Engineer: A lysine sits in a loop at this site, between stretches of strand that carry glutamates. The target is a DnaA N-terminal domain-containing protein from Calidifontibacillus erzurumensis, possibly just one domain of it, and the binder is a nanobody.

The target sequence is MEKTNAKKAGTCVLYSIQKGAIDSKELQQLWTKVQNHLENQLSKQSYETWVKPTELLEINHFKRETIIAVPNEFAQDWLQSRYTKIFKEALYNVTNCCFRVIFVERKEAES

The starting nanobody is EVQLVESGGGVVQPGGSLRLSCVASRISISELLMAWYRQTPGNQRDWLATILYSGRTSYADSVKGRFTVSRDNAKNTVYLQMNSLRPEDTALYYCRDLKYKYWGQGTLVTVSS

In silico complex, binder last:
Amino acid sequence: MEKTNAKKAGTCVLYSIQKGAIDSKELQQLWTKVQNHLENQLSKQSYETWVKPTELLEINHFKRETIIAVPNEFAQDWLQSRYTKIFKEALYNVTNCCFRVIFVERKEAES
Amino acid sequence: EVQLVESGGGVVQPGGSLRLSCVASRISISELLMAWYRQTPGNQRDWLATILYSGRTSYADSVKGRFTVSRDNAKNTVYLQMNSLRPEDTALYYCRDLKYKYWGQGTLVTVSS
């Protein structure tokens, strides 16, 4: 683990994306990469229960926060308490940026 | 510690318009994810609209095209502009912060002839 990697880790990939305005297709593509990373880390059942039904609604590089839609209040509570760290790590692996994760309940799918 | 206070409710005729306000204290609304809900007696609170950090908005089908959520960071306020009001829009209206899960106290809207 060289200091060179730490310098590149300080350069958030999403700075350029955020400055260029990220659209919903780019958000979905980014989220697919995050979900694929988590799929490789979890059992099939855990992935399908807790990760597969999630959607990235917004990523805010100024606040270093991601807003993740989940299907119901039980999922929101469970993910907040049990999965915050693993989602943060997946986001870091994909974006090279540290983000806080915010889970919000959405009862309707958003296109 | 965070407080959300709704205002702007009142009595309005069908087809009329009303603008609700939600003022936050002890935190900047730029740090919050704000949504509007409404409730009739004996029922659960129904989600109406959400405004995200970017200004992206989403709406329940029952109000889409009639209601608009917006925010004014300088006044620390989120608004719900309600147009083409119907008697079925009569309810207690709440703002909510989705990030910390705070609720306001509600403001009553009555739509009647």

Analyst: The structures and outcomes here all come from computer prediction, with no laboratory measurement. Numbering is sequential along each chain, without an antibody scheme. Each round makes replacements in the template, the best design so far, and is compared with it.

Engineer: What do L33Q, S54T and L98K do to the starting nanobody?

Analyst: It ranks about the same, so the template stays. Originally, binder L33 rests on target I67 and I102, binder L98 on target V104, and binder S54 hydrogen-bonds to target E58. The variant sits differently: Q33 hydrogen-bonds to target Q76 and the F103 backbone, T54 meets target E65, and K98 forms salt bridges with target E105 and E108. One set of contacts apparently substitutes for another.

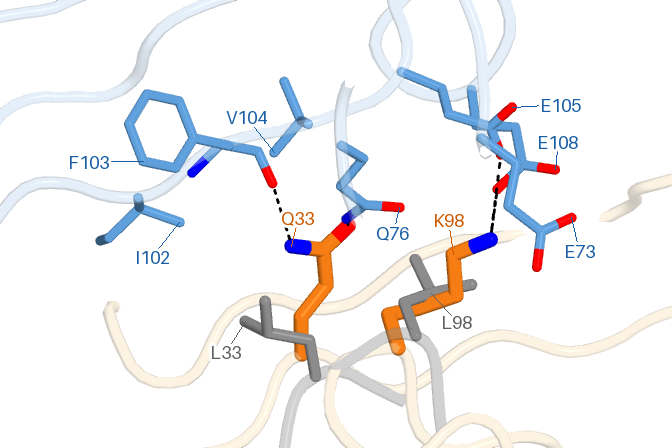
L33Q and L98K near target Q76, F103, E105 and E108, with the old binder laid onto the new pose, old side chains gray, new ones orange and target residues blue. Dashes in these pictures mark polar contacts in a single prediction; the description keeps to bonds found in a majority of the models.

Engineer: How about L33S, Y53L and R56D?

Analyst: That variant ranks lower and has no reliable placement. In the template, Y53 of CDR2 lies against target E58, N60, K63 and I67 and hydrogen-bonds to E65, while binder R56 bonds to the target L57 backbone. Leucine lacks tyrosine's hydroxyl, serine offers little nonpolar surface, and aspartate brings negative charge to an acidic site. Any of these could contribute.

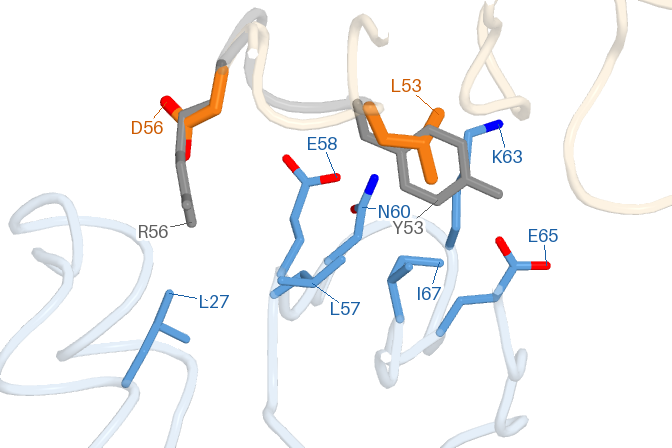
Y53L and R56D laid onto the earlier pose, near target L57, E58 and E65.

Engineer: And L33H, L52I and L98T?

Analyst: They are predicted to bind worse, with no dependable pose. The original leucines all touch the target, L52 at target L57 and E58. Changing their shape or polarity may spoil the fit against the strands, though the effects cannot be separated.

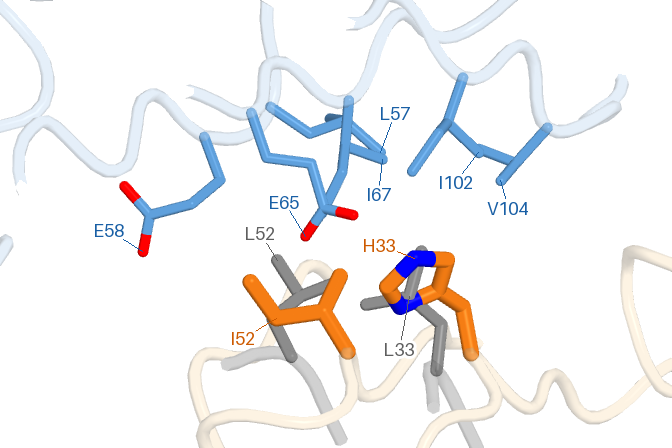
L33H and L52I beside target L57, E58, I67 and I102.

Engineer: What happens with Y53R, G55S and R56F, all in CDR2?

Analyst: The design underperforms in silico, and its position is uncertain. It gives up the tyrosine ring and the arginine that bonds to the target L57 backbone. Binder G55 has no stable contact, although glycine can matter for loop shape.

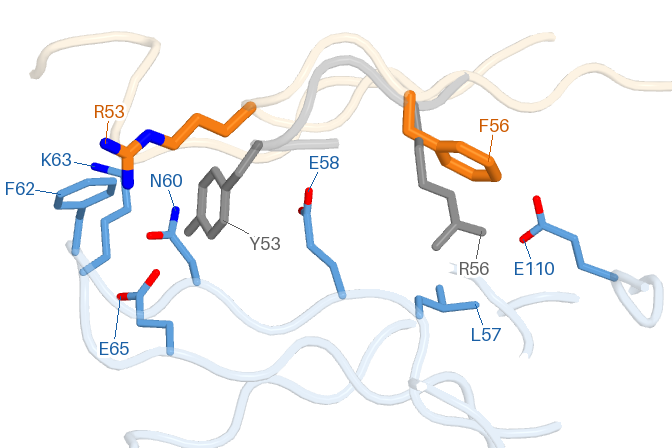
Y53R and R56F laid onto the earlier pose, near target L57, E58, K63 and E65.

Engineer: What does Y53V do alone?

Analyst: It comes out behind in the prediction, leaving no trustworthy pose. This isolates position 53. Valine is probably too short to cover the surface from target E58 to I67, and its side chain cannot hydrogen-bond to target E65.

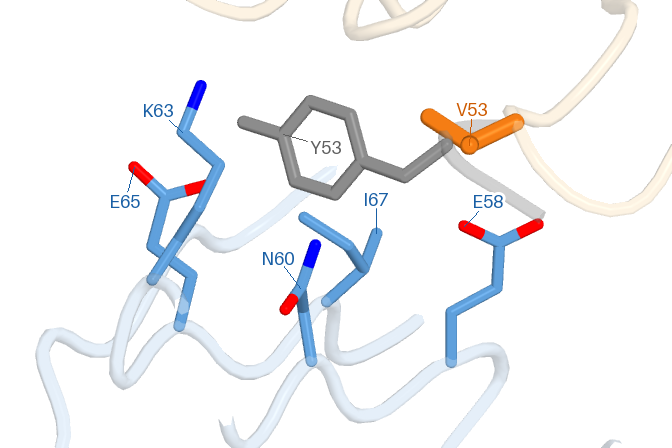
Y53V among target E58, N60, K63, E65 and I67.

Engineer: How do E31D, T50S and L52F fare?

Analyst: They are predicted to bind far better, and all enter the template. Binder E31 only grazes target K63, the loop lysine, whereas D31 forms a salt bridge with it. Binder T50 has no regular partner, but S50 hydrogen-bonds to the target E108 backbone. Where L52 meets target L57 and E58, the larger F52 spans target L57, I67 and A109, a nonpolar patch that plausibly suits a ring.

The pose also shifts. Binder Y37 gains a hydrogen bond to target E108, and binder R56 and S58 bond to the target A109 backbone, with R56 leaving target L57. The gain may come from gripping the helix alongside the strands, but no single replacement can take the credit.

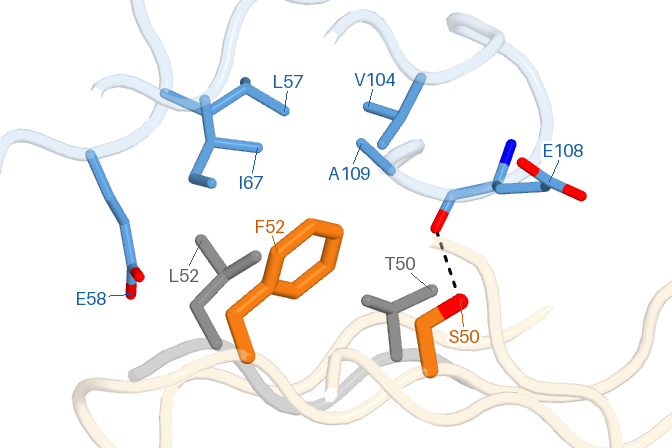
L52F and T50S with target L57, I67, E108 and A109.

Engineer: What about S30A, S50E and L98I?

Analyst: That combination ranks far lower and cannot be placed with confidence. In the template, the S30 backbone bonds to target K63, and both S50 and L98 now contact target E108. A glutamate at 50 could crowd and repel that residue, while isoleucine's earlier branch could disturb the packing.

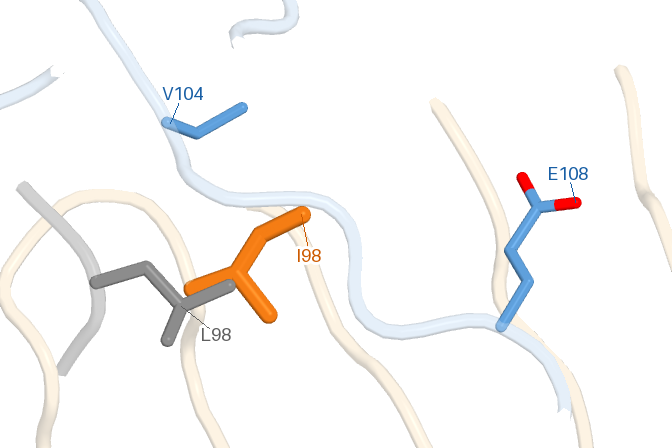
L98I beside target V104 and E108.

Engineer: And S30D by itself?

Analyst: The prediction is essentially level, so S30 stays. This CDR1 position bonds to target K63 through its backbone in both designs, which may explain why the swap matters little.

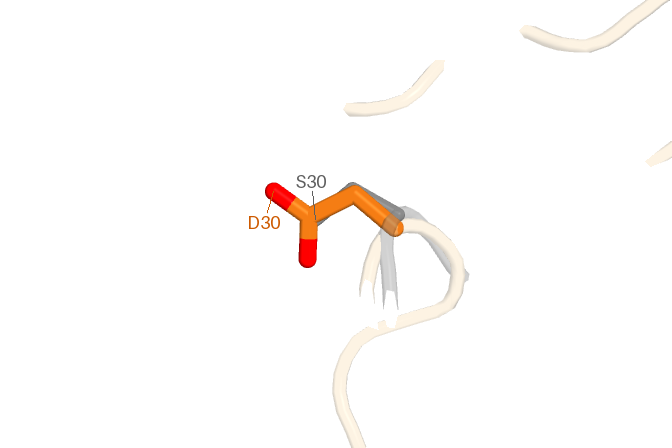
S30D, with no target residue close enough to be drawn.

Engineer: What comes of S28A, S58G and Y59F?

Analyst: This design outperforms the template in silico and takes its place. Position 28 has no lasting contact either way, and 59 still just brushes target E110. Binder S58 packs against and hydrogen-bonds to target A109 and E110, whereas G58 only skims target E110 and S111. Elsewhere, binder K101 gains packing against target Q76. These contacts do not clearly explain the improvement.

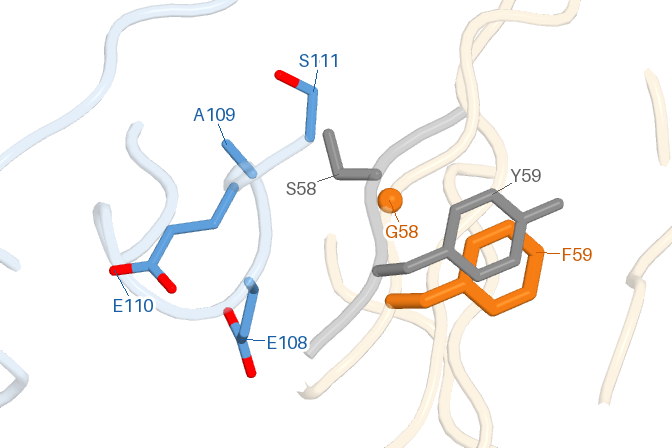
S58G and Y59F near target A109, E110 and S111.

Engineer: How does S50I compare?

Analyst: It is predicted to bind far more weakly. Serine's hydrogen bond to the target E108 backbone disappears, and isoleucine hardly reaches that residue. Binder F52 picks up target E58, but binder K101 loses its packing on target Q76 and its salt bridge to D77. A bulky nonpolar group here seems to unsettle other parts of the interface too.

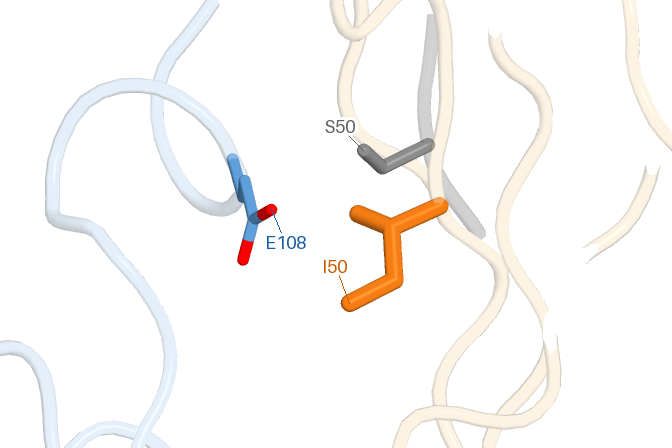
S50I next to target E108.

Engineer: What about D31E, F59Y and K101G?

Analyst: They fall far behind in the prediction. Binder E31 keeps the salt bridge to target K63, and binder Y59 gains a backbone-to-backbone bond with target E110. Glycine at 101, in CDR3, loses hold of target Q76 and D77. That loss is the likeliest cause, though this round does not isolate it.

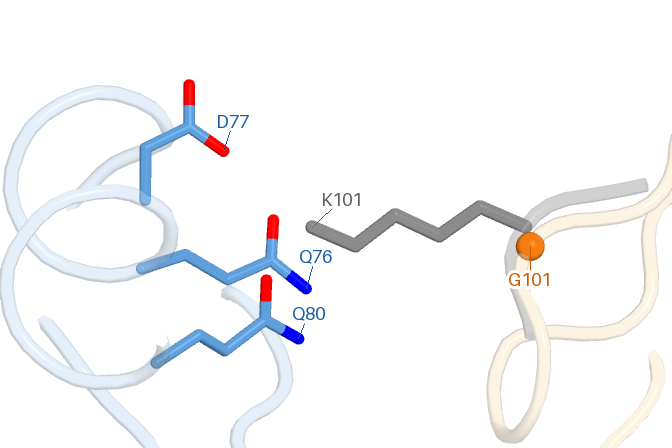
K101G beside target Q76, D77 and Q80.

Engineer: What does Y53W do?

Analyst: It ranks far lower. Tryptophan keeps the backbone bond to target E58 and spreads across target E58, N60, E65, I67 and I102, but loses tyrosine's hydrogen bond to E65 and its packing on K63. Binder F52 gains target E58, while binder K101 parts from target Q76 and D77. A broader ring apparently cannot replace tyrosine's particular fit and hydroxyl.

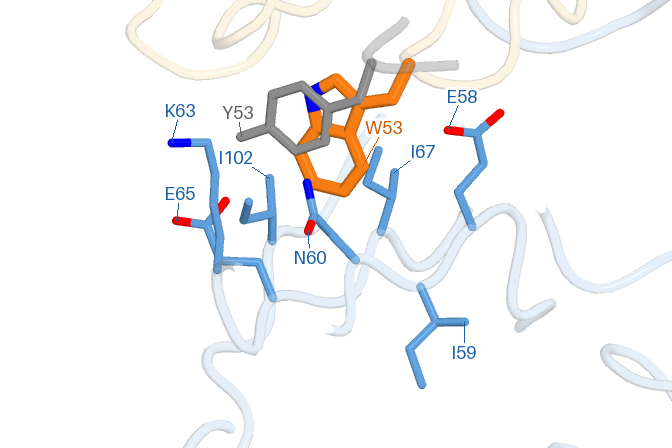
Y53W among target E58, N60, K63, E65, I67 and I102.

Engineer: And F52K, Y53R and R56I together?

Analyst: Predicted binding is far worse, and no convincing pose emerges. Both rings that cover target I67 become flexible, charged chains, and the arginine bonding to the target A109 backbone is gone. Positive charge seems a poor substitute for ring packing, even on an acidic surface.

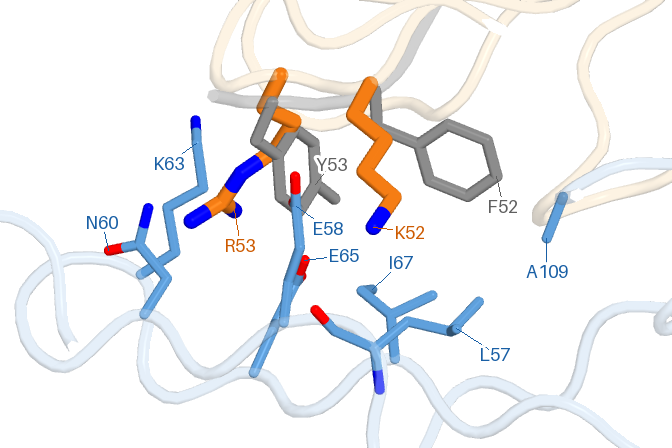
Y53R and F52K laid onto the earlier pose, near target L57, E58, E65, I67 and A109.

Engineer: What do S30D, S50T and K101G give?

Analyst: They underperform by a wide margin in silico. Binder D30 and T50 preserve the bonds to target K63 and the E108 backbone, and binder F52 adds target E58. Binder G101 again loses target Q76 and D77. That points toward the missing lysine, although threonine's extra methyl could also cost something.

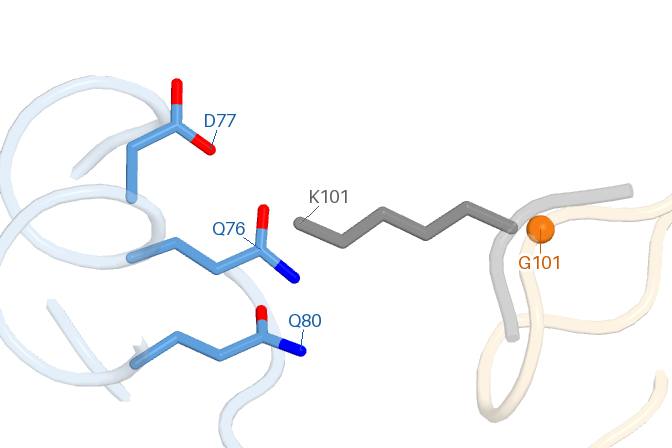
K101G with target Q76, D77 and Q80.

Engineer: How does R56M fare?

Analyst: It roughly ties in the ranking, and the template keeps R56. Methionine gives up the hydrogen bond to the target A109 backbone and only brushes target L57, suggesting that this bond contributes little.

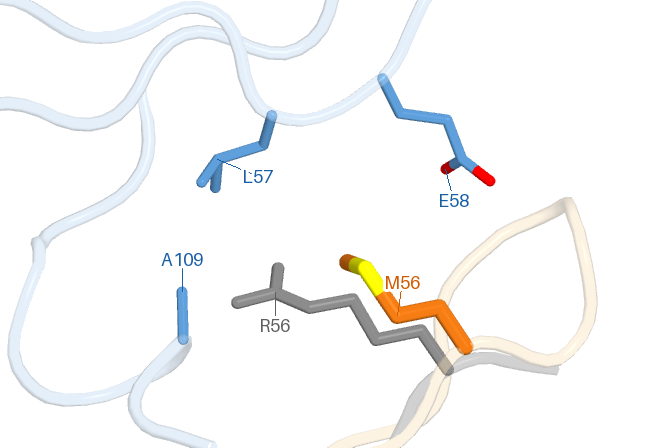
R56M near target L57, E58 and A109.

Engineer: What about Y53E, L98R and K101S?

Analyst: The variant ranks far lower, with its placement unresolved. Glutamate at 53 would face target E58 and E65, inviting repulsion. Arginine replaces the leucine resting on target E108, and serine cannot form a salt bridge to target D77. Their shares of the loss are unknown.

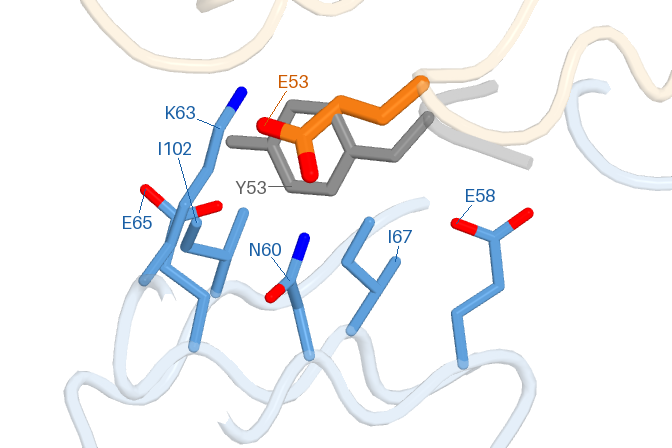
Y53E among target E58, K63, E65 and I67.

Engineer: And L98A alone?

Analyst: It is predicted to bind far more weakly, and no reliable pose remains. Binder L98, in CDR3, lies against target E108, presumably along the nonpolar stem of that glutamate. Alanine is probably too small to supply this packing.

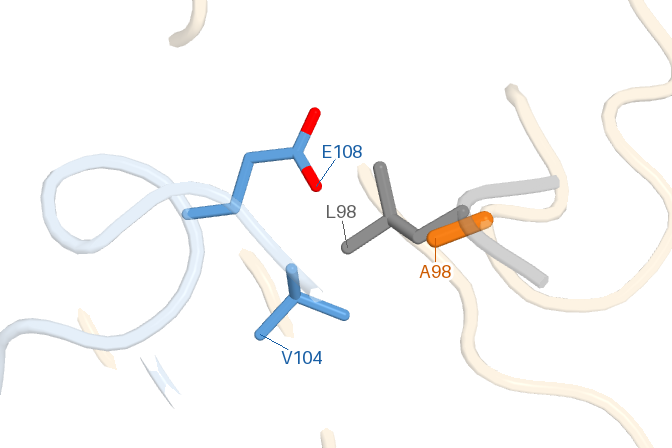
L98A beside target V104 and E108.

Engineer: How do Y53K, T57S and K101Q compare?

Analyst: They come out far behind in the prediction, without a settled pose. Binder T57 only grazes target S111, so the likelier causes are losing the tyrosine and losing the charge that pairs with target D77.

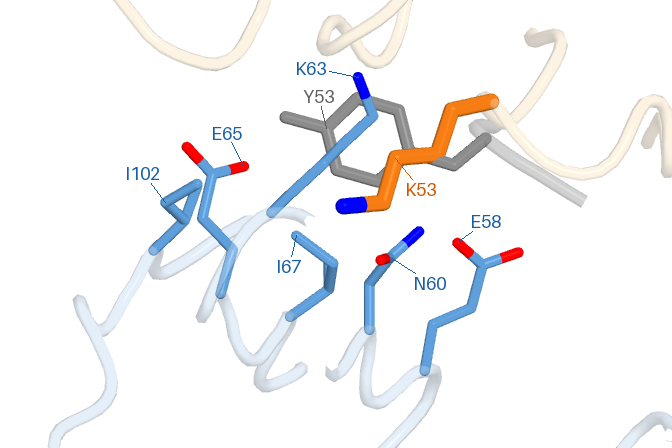
Y53K laid onto the earlier pose, near target E58, K63, E65 and I67.

Engineer: What does R96K do?

Analyst: It is predicted to bind more tightly and joins the template. Both arginine and lysine at this CDR3 position form a salt bridge with target E108. Lysine's smaller tip may fit more easily among the binder residues gathered there, but the contacts alone do not explain the gain.

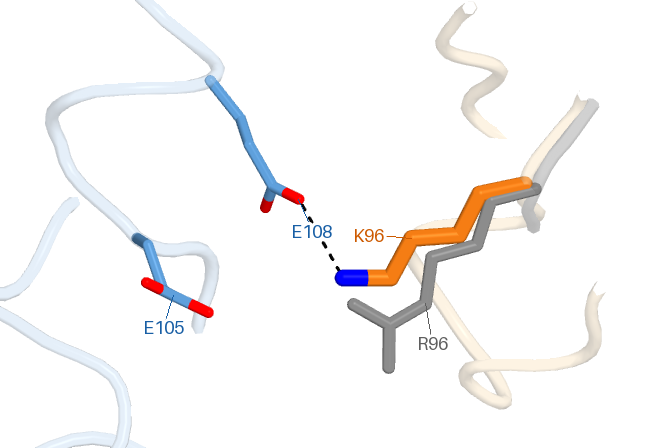
R96K near target E105 and E108.

Engineer: Which design is best overall?

Analyst: The one carrying S28A, E31D, T50S, L52F, S58G, Y59F and R96K. It ranks far higher than the start, and its interface is predicted with confidence.

Its sequence is EVQLVESGGGVVQPGGSLRLSCVASRIAISDLLMAWYRQTPGNQRDWLASIFYSGRTGFADSVKGRFTVSRDNAKNTVYLQMNSLRPEDTALYYCKDLKYKYWGQGTLVTVSS

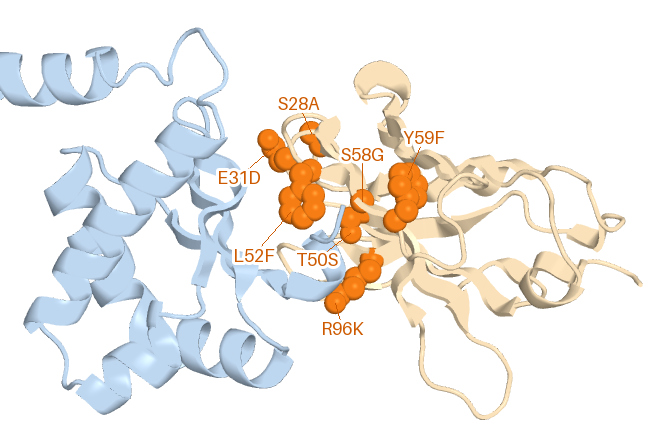
The whole final complex, with the target pale blue, the binder pale orange and side chains that differ from the start as orange spheres.

Engineer: What does this target want from a binder?

Analyst: The predictions favor an aromatic center with matched charges around it. Binder F52 covers target L57, I67 and A109, while binder Y53 combines ring packing with a hydrogen bond to target E65. Target E108 is held by a small hydroxyl side chain at binder 50, lysine at 96, leucine at 98, and framework Y37 and W47. Around these, binder D31 pairs with target K63, binder K99 with target E65, and binder K101 with target E73 and D77. The support for D31, F52 and K101 comes from combined replacements, and K99 is never varied.

S30D and R56M are each tolerated. The predictions disfavor isoleucine at 50, alanine at 98, and every variant tried that removes the lysine at 101 or the tyrosine at 53, even when the replacement is the larger ring of tryptophan.